The target is a bacterial hypoxanthine phosphoribosyltransferase, an enzyme of purine salvage. Its site is a stretch of loops flanked by a helix, and the binder is a helical miniprotein of 78 residues. All structures and outcomes here are computed, so they are predictions that no measurement has checked.

Target sequence: MAAHPAPDRAPSGLVPLPPEQAVREVLLTEAQIQQRVRELGQEISRDYAGLAPILVTVLKGGLYFLADLSRVLTIPVALDFMAITSYAARPSSGVVRLIKDLDEEITGRHVILVEDIIDTGLTAAYLLRTLSARDPASLHICTLLERTAHRIVDTLPIRYRGFAIPDVFVVGYGLDFRQWYRTLPYIGVLNEALLQP

Starting binder sequence: SKEVEAIAKQFGISSEEDWKKLLEIASLLKEVARDFKEYRKLVKKVKKIKKELKEKGIPEKVLVDIIFFLLEVKAERQ

This is the structural model for those sequences.
């Protein structure tokens, strides 16, 4: 029986601070989030009864909200995913680019775009333009969070709204800082002073 | 250029001043903020310019279409 080696420790500059140091306060508890998810699921199940909607989210941030929302729905639904580059990920291009498109045809389907957060609304506007060109029967947004202080695009078809949040940087429940903290079951306010390189 | 002017007319933008404001929005949206405070400043500038354009009667849908067009055109010239 061979012993396996202990894993090497990552350099200190690559390991994020633990949540108790990085998060200065819990903005939305796990219980608050899960209760709101159930409420939104009831509304969607009522409104889309008989329509067999397809729920679409953008990876990675939307993964947790979509998963939890889909499991509380009481109507048949399909799921699909998209992935896009952030503007900063491609400095030479300066463009948001679609990395993964939908697997399913959405022409004539009832589509719900499920978002973790709407901040400026630019990403949502891009996605709506892209999906609308495929002639769905309907296209609406369900968002867990809104940070309305930063809203640039005002005319979005947001049919379901989880929470309005203040002008703070948040992590958890899919929302990240440098890919960390997505797995927290709550949404917390990040301590910006602890984010210096 | 004559091509840029033709495109502006296609979207119904006849004022050179208005077109320059749209180019400024596109430029601001391409900036990489170092922290959340700078991000807020960039967003505030974009919102101010967008408000000025809306007060001139340009519909938001047209503004958004032009902004994404401008962002795509620059990327295609890399």
């Amino acid at each position: 029986m061979a012993a396996h080696p202990a894993p090497d420790r990552a350099p200190s500059g690559l390991v994020p601070l633990p949540p108790e140091q990085a998060v200065r306060e819990v903005l939305l508890t796990e219980a608050q989030i899960q209760q709101r998810v159930r409420e939104l699921g009831q509304e969607i199940s009522r409104d889309y009864a008989g329509l067999a909607p397809i729920l679409v989210t953008v990876l990675k941030g939307g993964l947790y909200f979509l998963a939890d929302l889909s499991r509380v729905l009481t109507i048949p639904v399909a799921l699909d995913f998209m992935a896009i580059t952030s503007y900063a990920a491609r400095p030479s291009s300066g463009v948001v680019r679609l990395i993964k498109d939908l697997d399913e045809e959405i022409t004539g389907r009832h589509v719900i775009l499920v978002e973790d957060i709407i901040d400026t609304g630019l990403t949502a506007a891009y996605l709506l333009r892209t999906l609308s060109a495929r002639d769905p029967a309907s296209l609406h947004i369900c968002t867990l969070l809104e940070r309305t202080a930063h809203r640039i695009v005002d005319t979005l078809p947001i049919r379901y709204r989880g929470f309005a949040i203040p002008d703070v940087f948040v992590v958890g429940y899919g929302l990240d800082f440098r890919q960390w903290y997505r797995t927290l079951p709550y949404i917390g306010v990040l301590n910006e002073a602890l984010l210096q390189p | 250029s004559k091509e840029v002017e033709a495109i502006a007319k296609q979207f119904g933008i006849s004022s050179e001043e208005d077109w320059k404001k749209l180019l400024e929005i596109a430029s601001l949206l391409k900036e990489v903020a170092r922290d959340f405070k700078e991000y807020r400043k960039l967003v505030k500038k974009v919102k101010k310019i967008k408000k000025e354009l809306k007060e001139k009667g340009i519909p938001e849908k047209v503004l958004v279409d032009i902004i994404f067009f401008l962002l795509e055109v620059k990327a295609e010239r890399q």

At the start, the binder's third helix lies along the target's Arg147 to Asp154 segment and reaches Asp119 and Asp167 to Phe169. Its fourth helix meets Val153 to Thr155 and the target helix running from Leu122 to Arg129. Every residue mentioned with a number above 78 is the target's, and the rest are the binder's. Each mutant is built on the incumbent, the best design so far, and compared with it.

The binder is modified through A26G/F36P/V43I, and its predicted affinity falls sharply. Phe36, in helix 3, rests against the target's Arg147, His150, Val168 and Phe169, whereas proline reaches only Leu195. Ile43 keeps His150 but loses Ile152. Gly26 makes no steady contact, though glycine, like proline, can destabilize a helix.

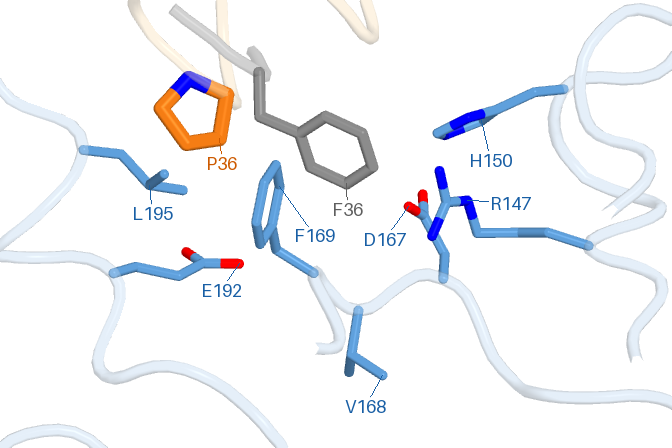
F36P beside target Arg147, His150, Val168, Phe169 and Leu195, with the old side chain gray, the new one orange and the target's residues blue. The close-ups each come from a single predicted structure, whose polar contacts are dashed; the text follows the consensus of the predictions, so the two can differ.

Predicted binding with V43L/E60T worsens greatly. Leu43 trades Ile152 for Thr120. In helix 4, Glu60 lies along Val153 to Thr155, hydrogen bonding to the loop's backbone and to Thr155, while the shorter threonine merely rests against Thr155. Both substitutions thus loosen the hold on one target loop.

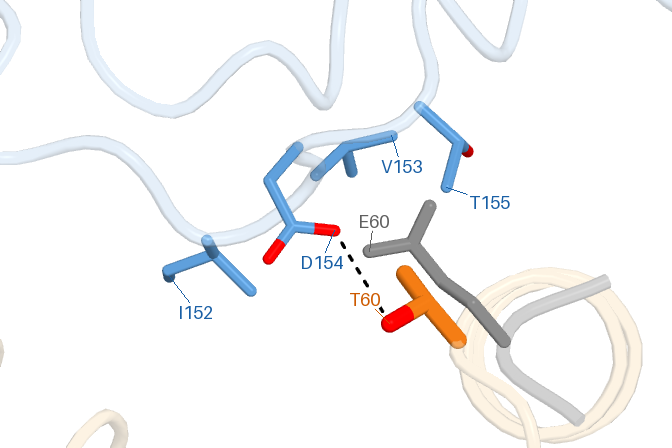
E60T with target Ile152, Val153, Asp154 and Thr155.

After E60D/F68E, modelled binding is much reduced. Asp60 still bonds to Thr155 and sits near the like charge of Asp154, but misses the backbone. Phe68, in helix 4, covers the target's Leu122, Ala125, Tyr126 and Arg129. Glutamate there gains a salt bridge to Arg129 and a backbone bond to Tyr126, but probably suits this largely nonpolar patch poorly.

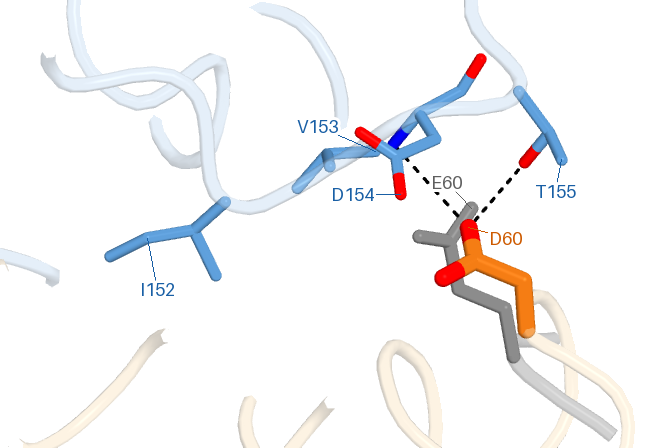
E60D with target Ile152 through Thr155.

Engineered into the incumbent, V46L/E60I/E72M is predicted to loosen binding severely. The pose shifts, and none of the new side chains holds a steady contact. Val46 in helix 3 had rested on Ile152, which Lys50 also stops packing against. Isoleucine cannot make the side-chain hydrogen bonds of Glu60.

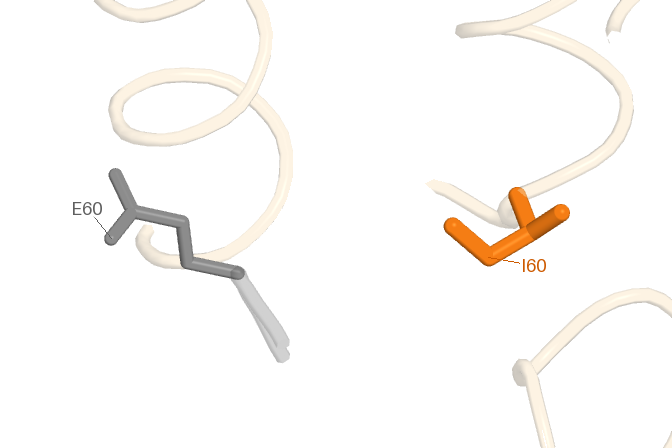
E60I, with the old binder laid onto the new pose and no target residue close enough to draw.

The E17G/Y39M mutant loses much of its predicted affinity. Tyr39, in helix 3, hydrogen bonds to the target's Asp119 and leans on His150. Methionine has no hydroxyl and only grazes His150, and the pose moves. Position 17 has no steady contact, so the tyrosine is the likelier cause, although glycine may weaken helix 2.

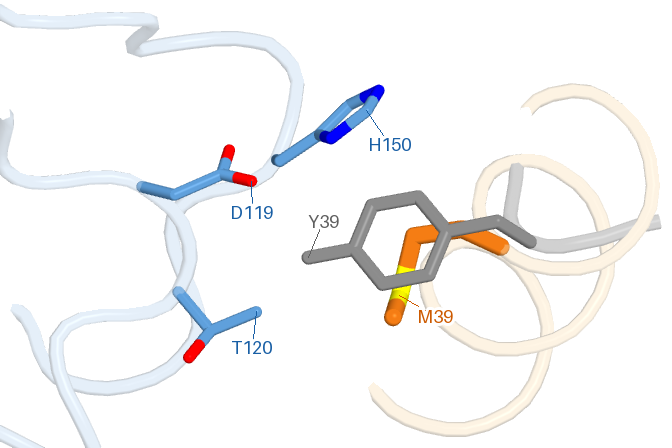
Y39M with target Asp119, Thr120 and His150.

Against the target, K30M/E31A/E60L/L71M is predicted to perform worse than the incumbent. Leu60 leaves the target, Met71 finds Pro91, and Met30 and Ala31 make only glancing contact. In the shifted pose, the binder's Glu3 and Val4 reach the target, but the hydrophobic contacts with Leu122, Ile152 and Val153 made by Leu29, Val43 and Val64 are gone.

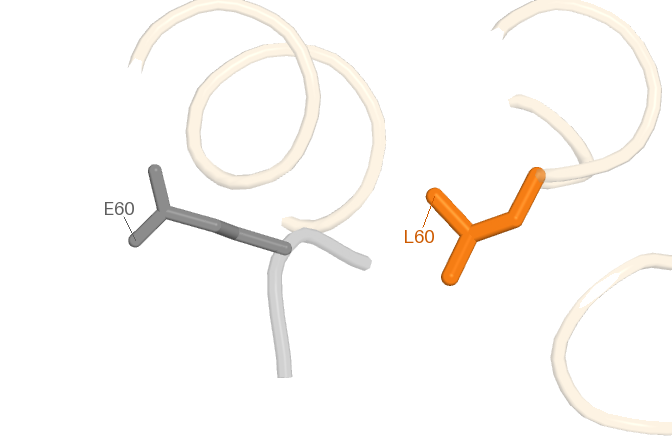
E60L, with the old binder overlaid on the new pose and no target residue near enough to show.

With K30E/F68W/A75Q in the binder, predicted affinity falls. Trp68 keeps Leu122 and Tyr126 but turns toward Val95 and Val96, leaving Ala125 and Arg129, perhaps because the larger ring fits the original patch badly. Gln75 exchanges Val95 for Tyr87, and position 30 stays marginal.

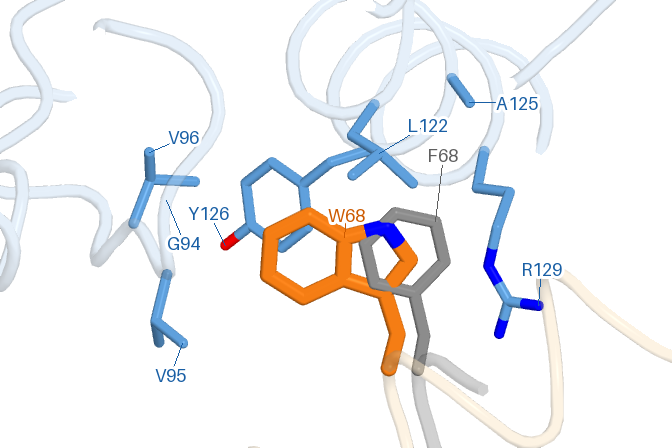
F68W with target Val95, Val96, Leu122, Ala125, Tyr126 and Arg129.

Binding with F36L/K47E is expected to worsen greatly. The mutant cannot be placed reliably, so its contacts are unknown. It removes the ring at 36 and reverses the charge of Lys47, which in helix 3 bonds to the backbone of Ala149 and lies against Arg151. Glutamate cannot ordinarily donate such a bond.

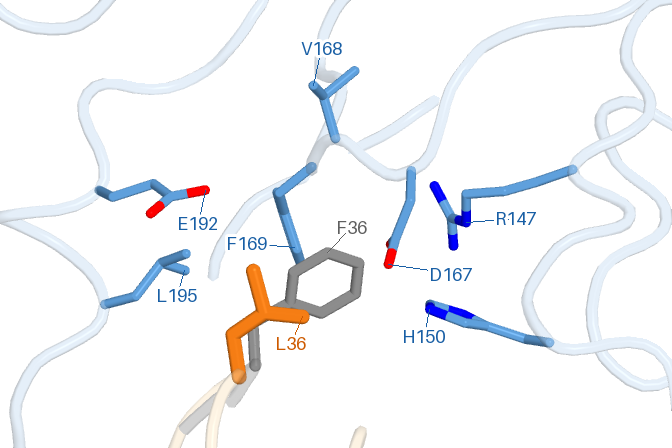
F36L with target Arg147, His150, Val168, Phe169 and Leu195.

Modelled binding after K30R/D65E/A75N is essentially unchanged. Glu65 preserves the salt bridge from helix 4 to the target's Arg129. Arg30 and Asn75 have no steady partners, suggesting that the earlier contacts with Gly94 and Val95 matter little.

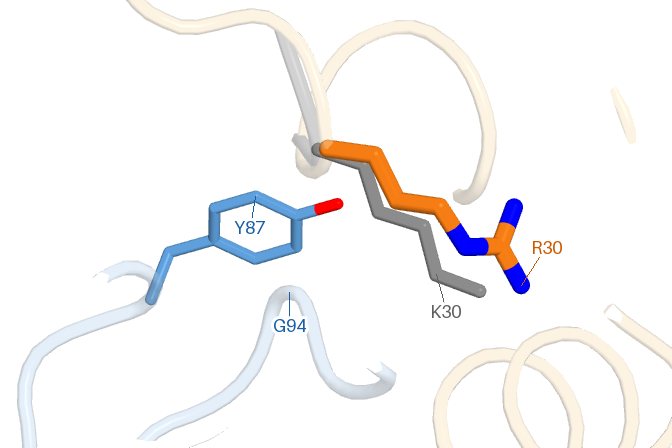
K30R with target Tyr87 and Gly94.

Introduced into the incumbent, K30N/F36L/Y39E/V46I loosens predicted binding. Leu36 reaches only Leu195, and Glu39 puts a negative charge beside Asp119, where tyrosine offered a hydrogen bond. These changes probably outweigh a new bond from Asn30 to the Gly94 backbone. Ile46 stays on Ile152.

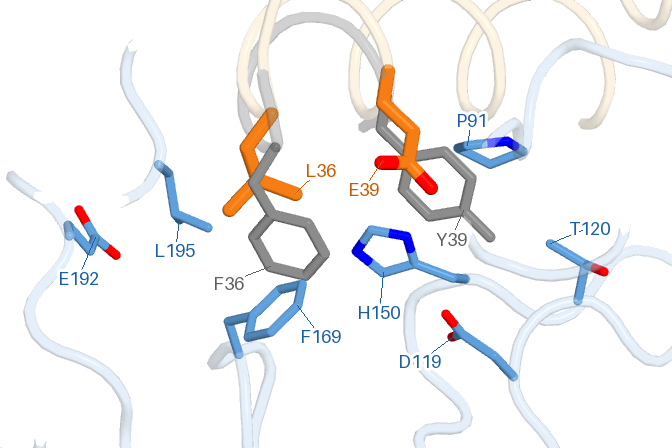
F36L and Y39E with target Asp119, His150, Phe169 and Leu195.

The E31Q/F68L mutant gains predicted affinity and becomes the incumbent. Leu68 gives up Leu122 but keeps Ala125, Tyr126 and Arg129, so this patch appears not to need a ring. Gln31, in a loop, just brushes Ser93, and Glu60 loses its bonds to Thr155 and its contact with Val153. The contacts do not readily explain the gain.

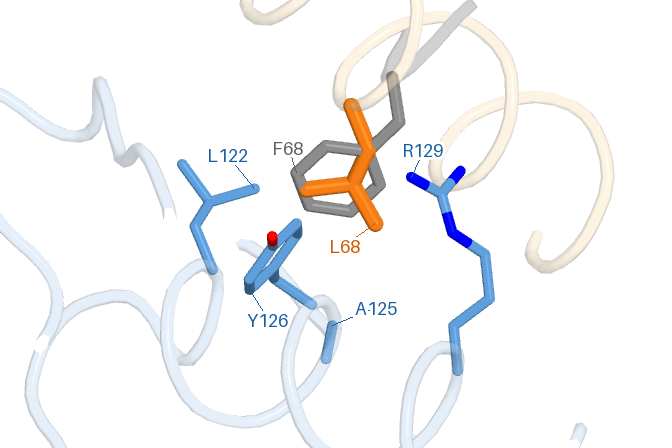
F68L with target Leu122, Ala125, Tyr126 and Arg129.

A33K/E60Q/F69H is predicted to perform far worse than the incumbent. Gln60 loses the bond to the Asp154 backbone, and the binder's Lys54 loses its salt bridge to Asp154. Positions 33 and 69 are marginal before and after. Removing the like charge beside Asp154 brings no evident reward, perhaps because the backbone bond matters more.

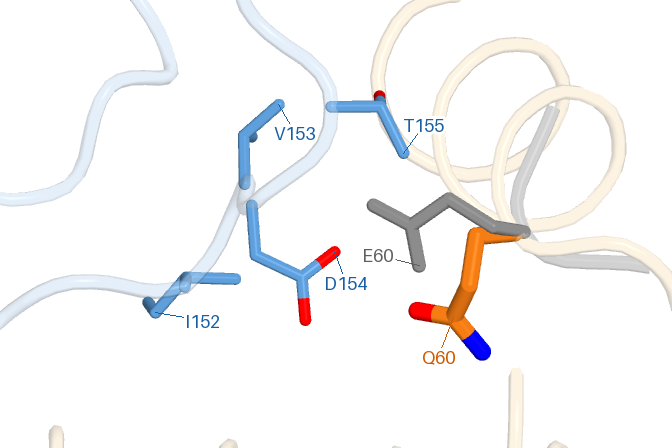
E60Q with target Ile152, Val153, Asp154 and Thr155.

The binder is altered through F36Y/L68V, and its predicted affinity holds steady. Tyr36 retains His150, Val168 and Phe169 and adds hydrogen bonds to Arg147 and Asp167. The smaller Val68 keeps Ala125 and Tyr126 but loses Arg129. A gain and a loss may cancel, and the incumbent stays.

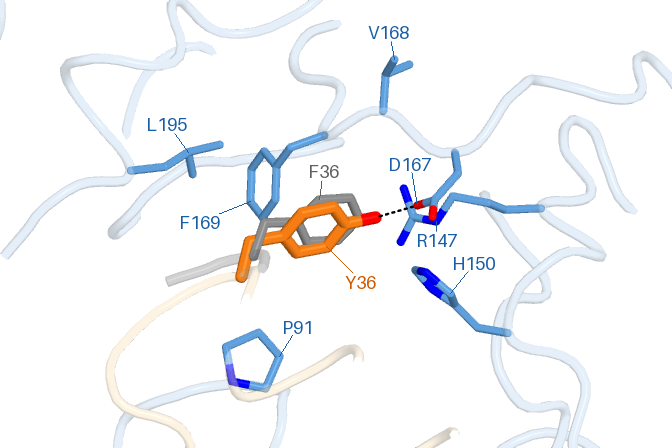
F36Y with target Arg147, His150, Asp167, Val168, Phe169 and Leu195.

Computed binding with A33P/R34N holds, leaving the incumbent in place. Both positions lie in the binder loop before helix 3. Pro33 drops a faint contact with Ser92, and Asn34 skims Leu195 as arginine did, so little is at stake.

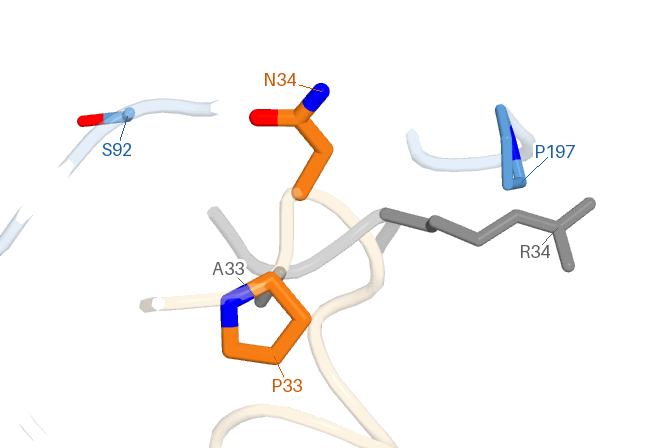
R34N and A33P with target Ser92 and Pro197.

Predicted binding after K30L/L42I/K47Q/F69D is improved, and this mutant takes over as the incumbent. Gln47 bonds to the backbone of both Ala149 and Arg151 and removes a positive charge near that arginine. Where Phe69 only grazed Arg129, Asp69 forms a salt bridge, and Asp65 engages Arg129 too. Leu30 is peripheral and Ile42 has no steady contact. The polar additions are the likeliest source of the gain, though neither is isolated.

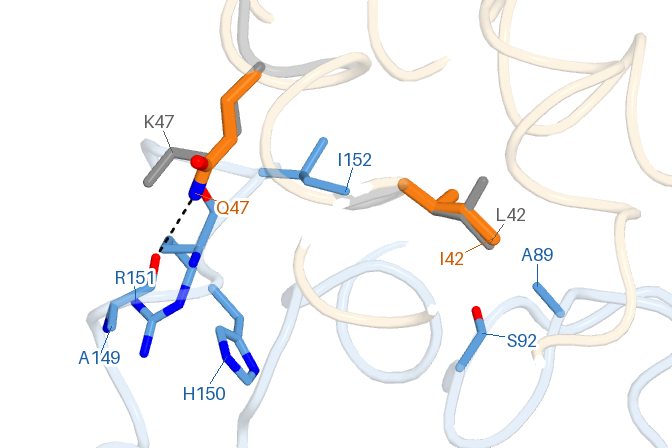
K47Q and L42I with target Ala149, His150, Arg151 and Ile152.

Built into the incumbent, A8R/V64I/K74M tightens predicted binding and is carried forward. Ile64, in helix 4, meets the target's Val153 as valine did, and its extra carbon may fill that space better. Arg8 and Met74 make no steady contact, but effects on the binder's own helices cannot be excluded.

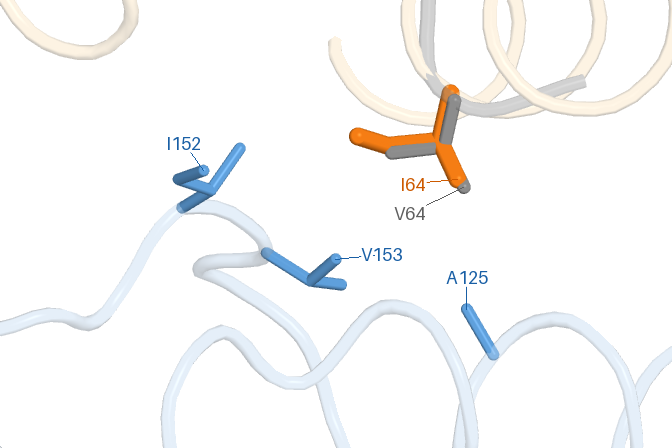
V64I with target Ala125, Ile152 and Val153.

The K54L/D69E mutant keeps its predicted affinity and does not displace the incumbent. Glu69 maintains the salt bridge to Arg129. Leu54, in helix 3, forfeits the bridge to Asp154, while Glu60 regains its bonds to Thr155, which may compensate.

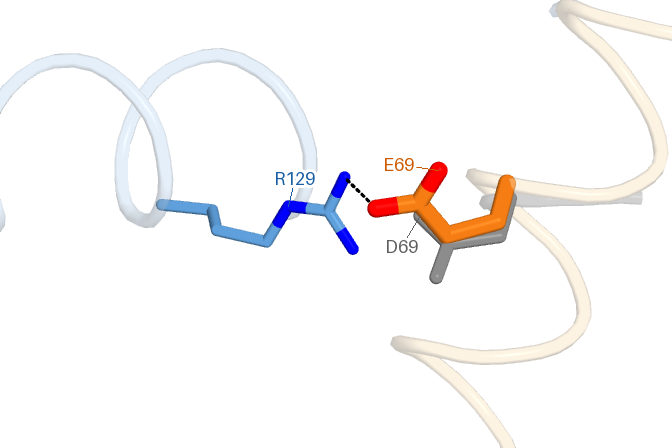
D69E with target Arg129.

F36T/K54E/D65N is predicted to perform on par with the incumbent, which is retained. Thr36 leaves His150, Val168 and Phe169 for Gln196, Glu54 sets a like charge near Asp154, and Asn65 holds Arg129 by a hydrogen bond instead of a salt bridge. The pose shifts, however, and the binder's Arg34 now lies against Phe169 and forms a salt bridge with Asp176, possibly making up for the missing ring.

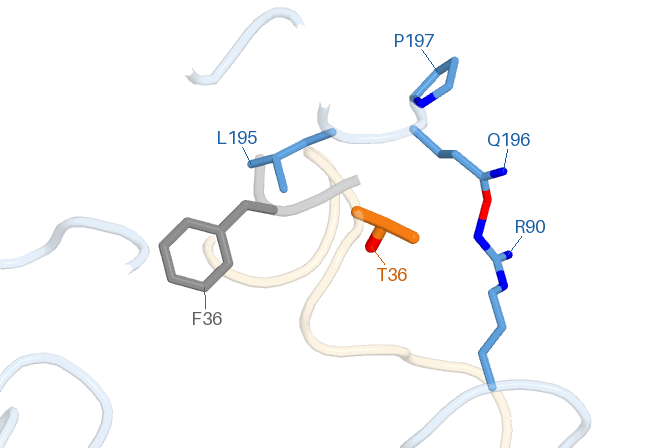
F36T, with the old binder laid onto the new pose, beside target Arg90, Leu195, Gln196 and Pro197.

The best design overall carries A8R/K30L/E31Q/L42I/K47Q/V64I/F68L/F69D/K74M. It is predicted to bind far better than the starting design, and its interface is modelled with confidence.

Final binder sequence: SKEVEAIRKQFGISSEEDWKKLLEIASLLLQVARDFKEYRKIVKKVQKIKKELKEKGIPEKVLIDIILDLLEVMAERQ

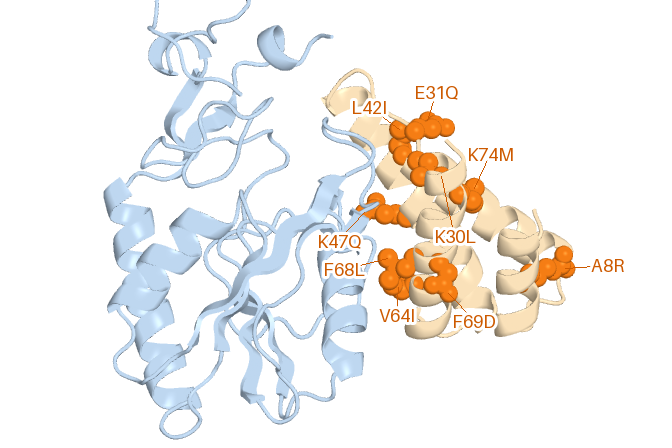
The whole final complex, with the target pale blue, the binder pale orange and the side chains that differ from the start as orange spheres.

Since every mutant combines substitutions, preferences at single positions are inferences. Along helix 3, the predictions favor phenylalanine or tyrosine at 36 against the target's His150, Val168 and Phe169, with threonine tolerated in a shifted pose. They favor Tyr39 bonding to Asp119, valines at 43 and 46 against Ile152, and Gln47 bonding to the loop backbone. Arg40 and Lys50, never varied, pair with Asp167 and Asp154.

Along helix 4, they favor glutamate at 60, as every mutant replacing it fares worse. They also favor isoleucine at 64 against Val153, a medium-sized hydrophobe such as leucine at 68 against Ala125 and Tyr126, and acidic residues at 65 and 69 facing Arg129, though asparagine is tolerated at 65. Positions 30, 34 and 54 look more permissive. The predictions argue against proline or leucine at 36, losing the tyrosine at 39, larger side chains at 43, glutamate at 47, and glutamate or tryptophan at 68.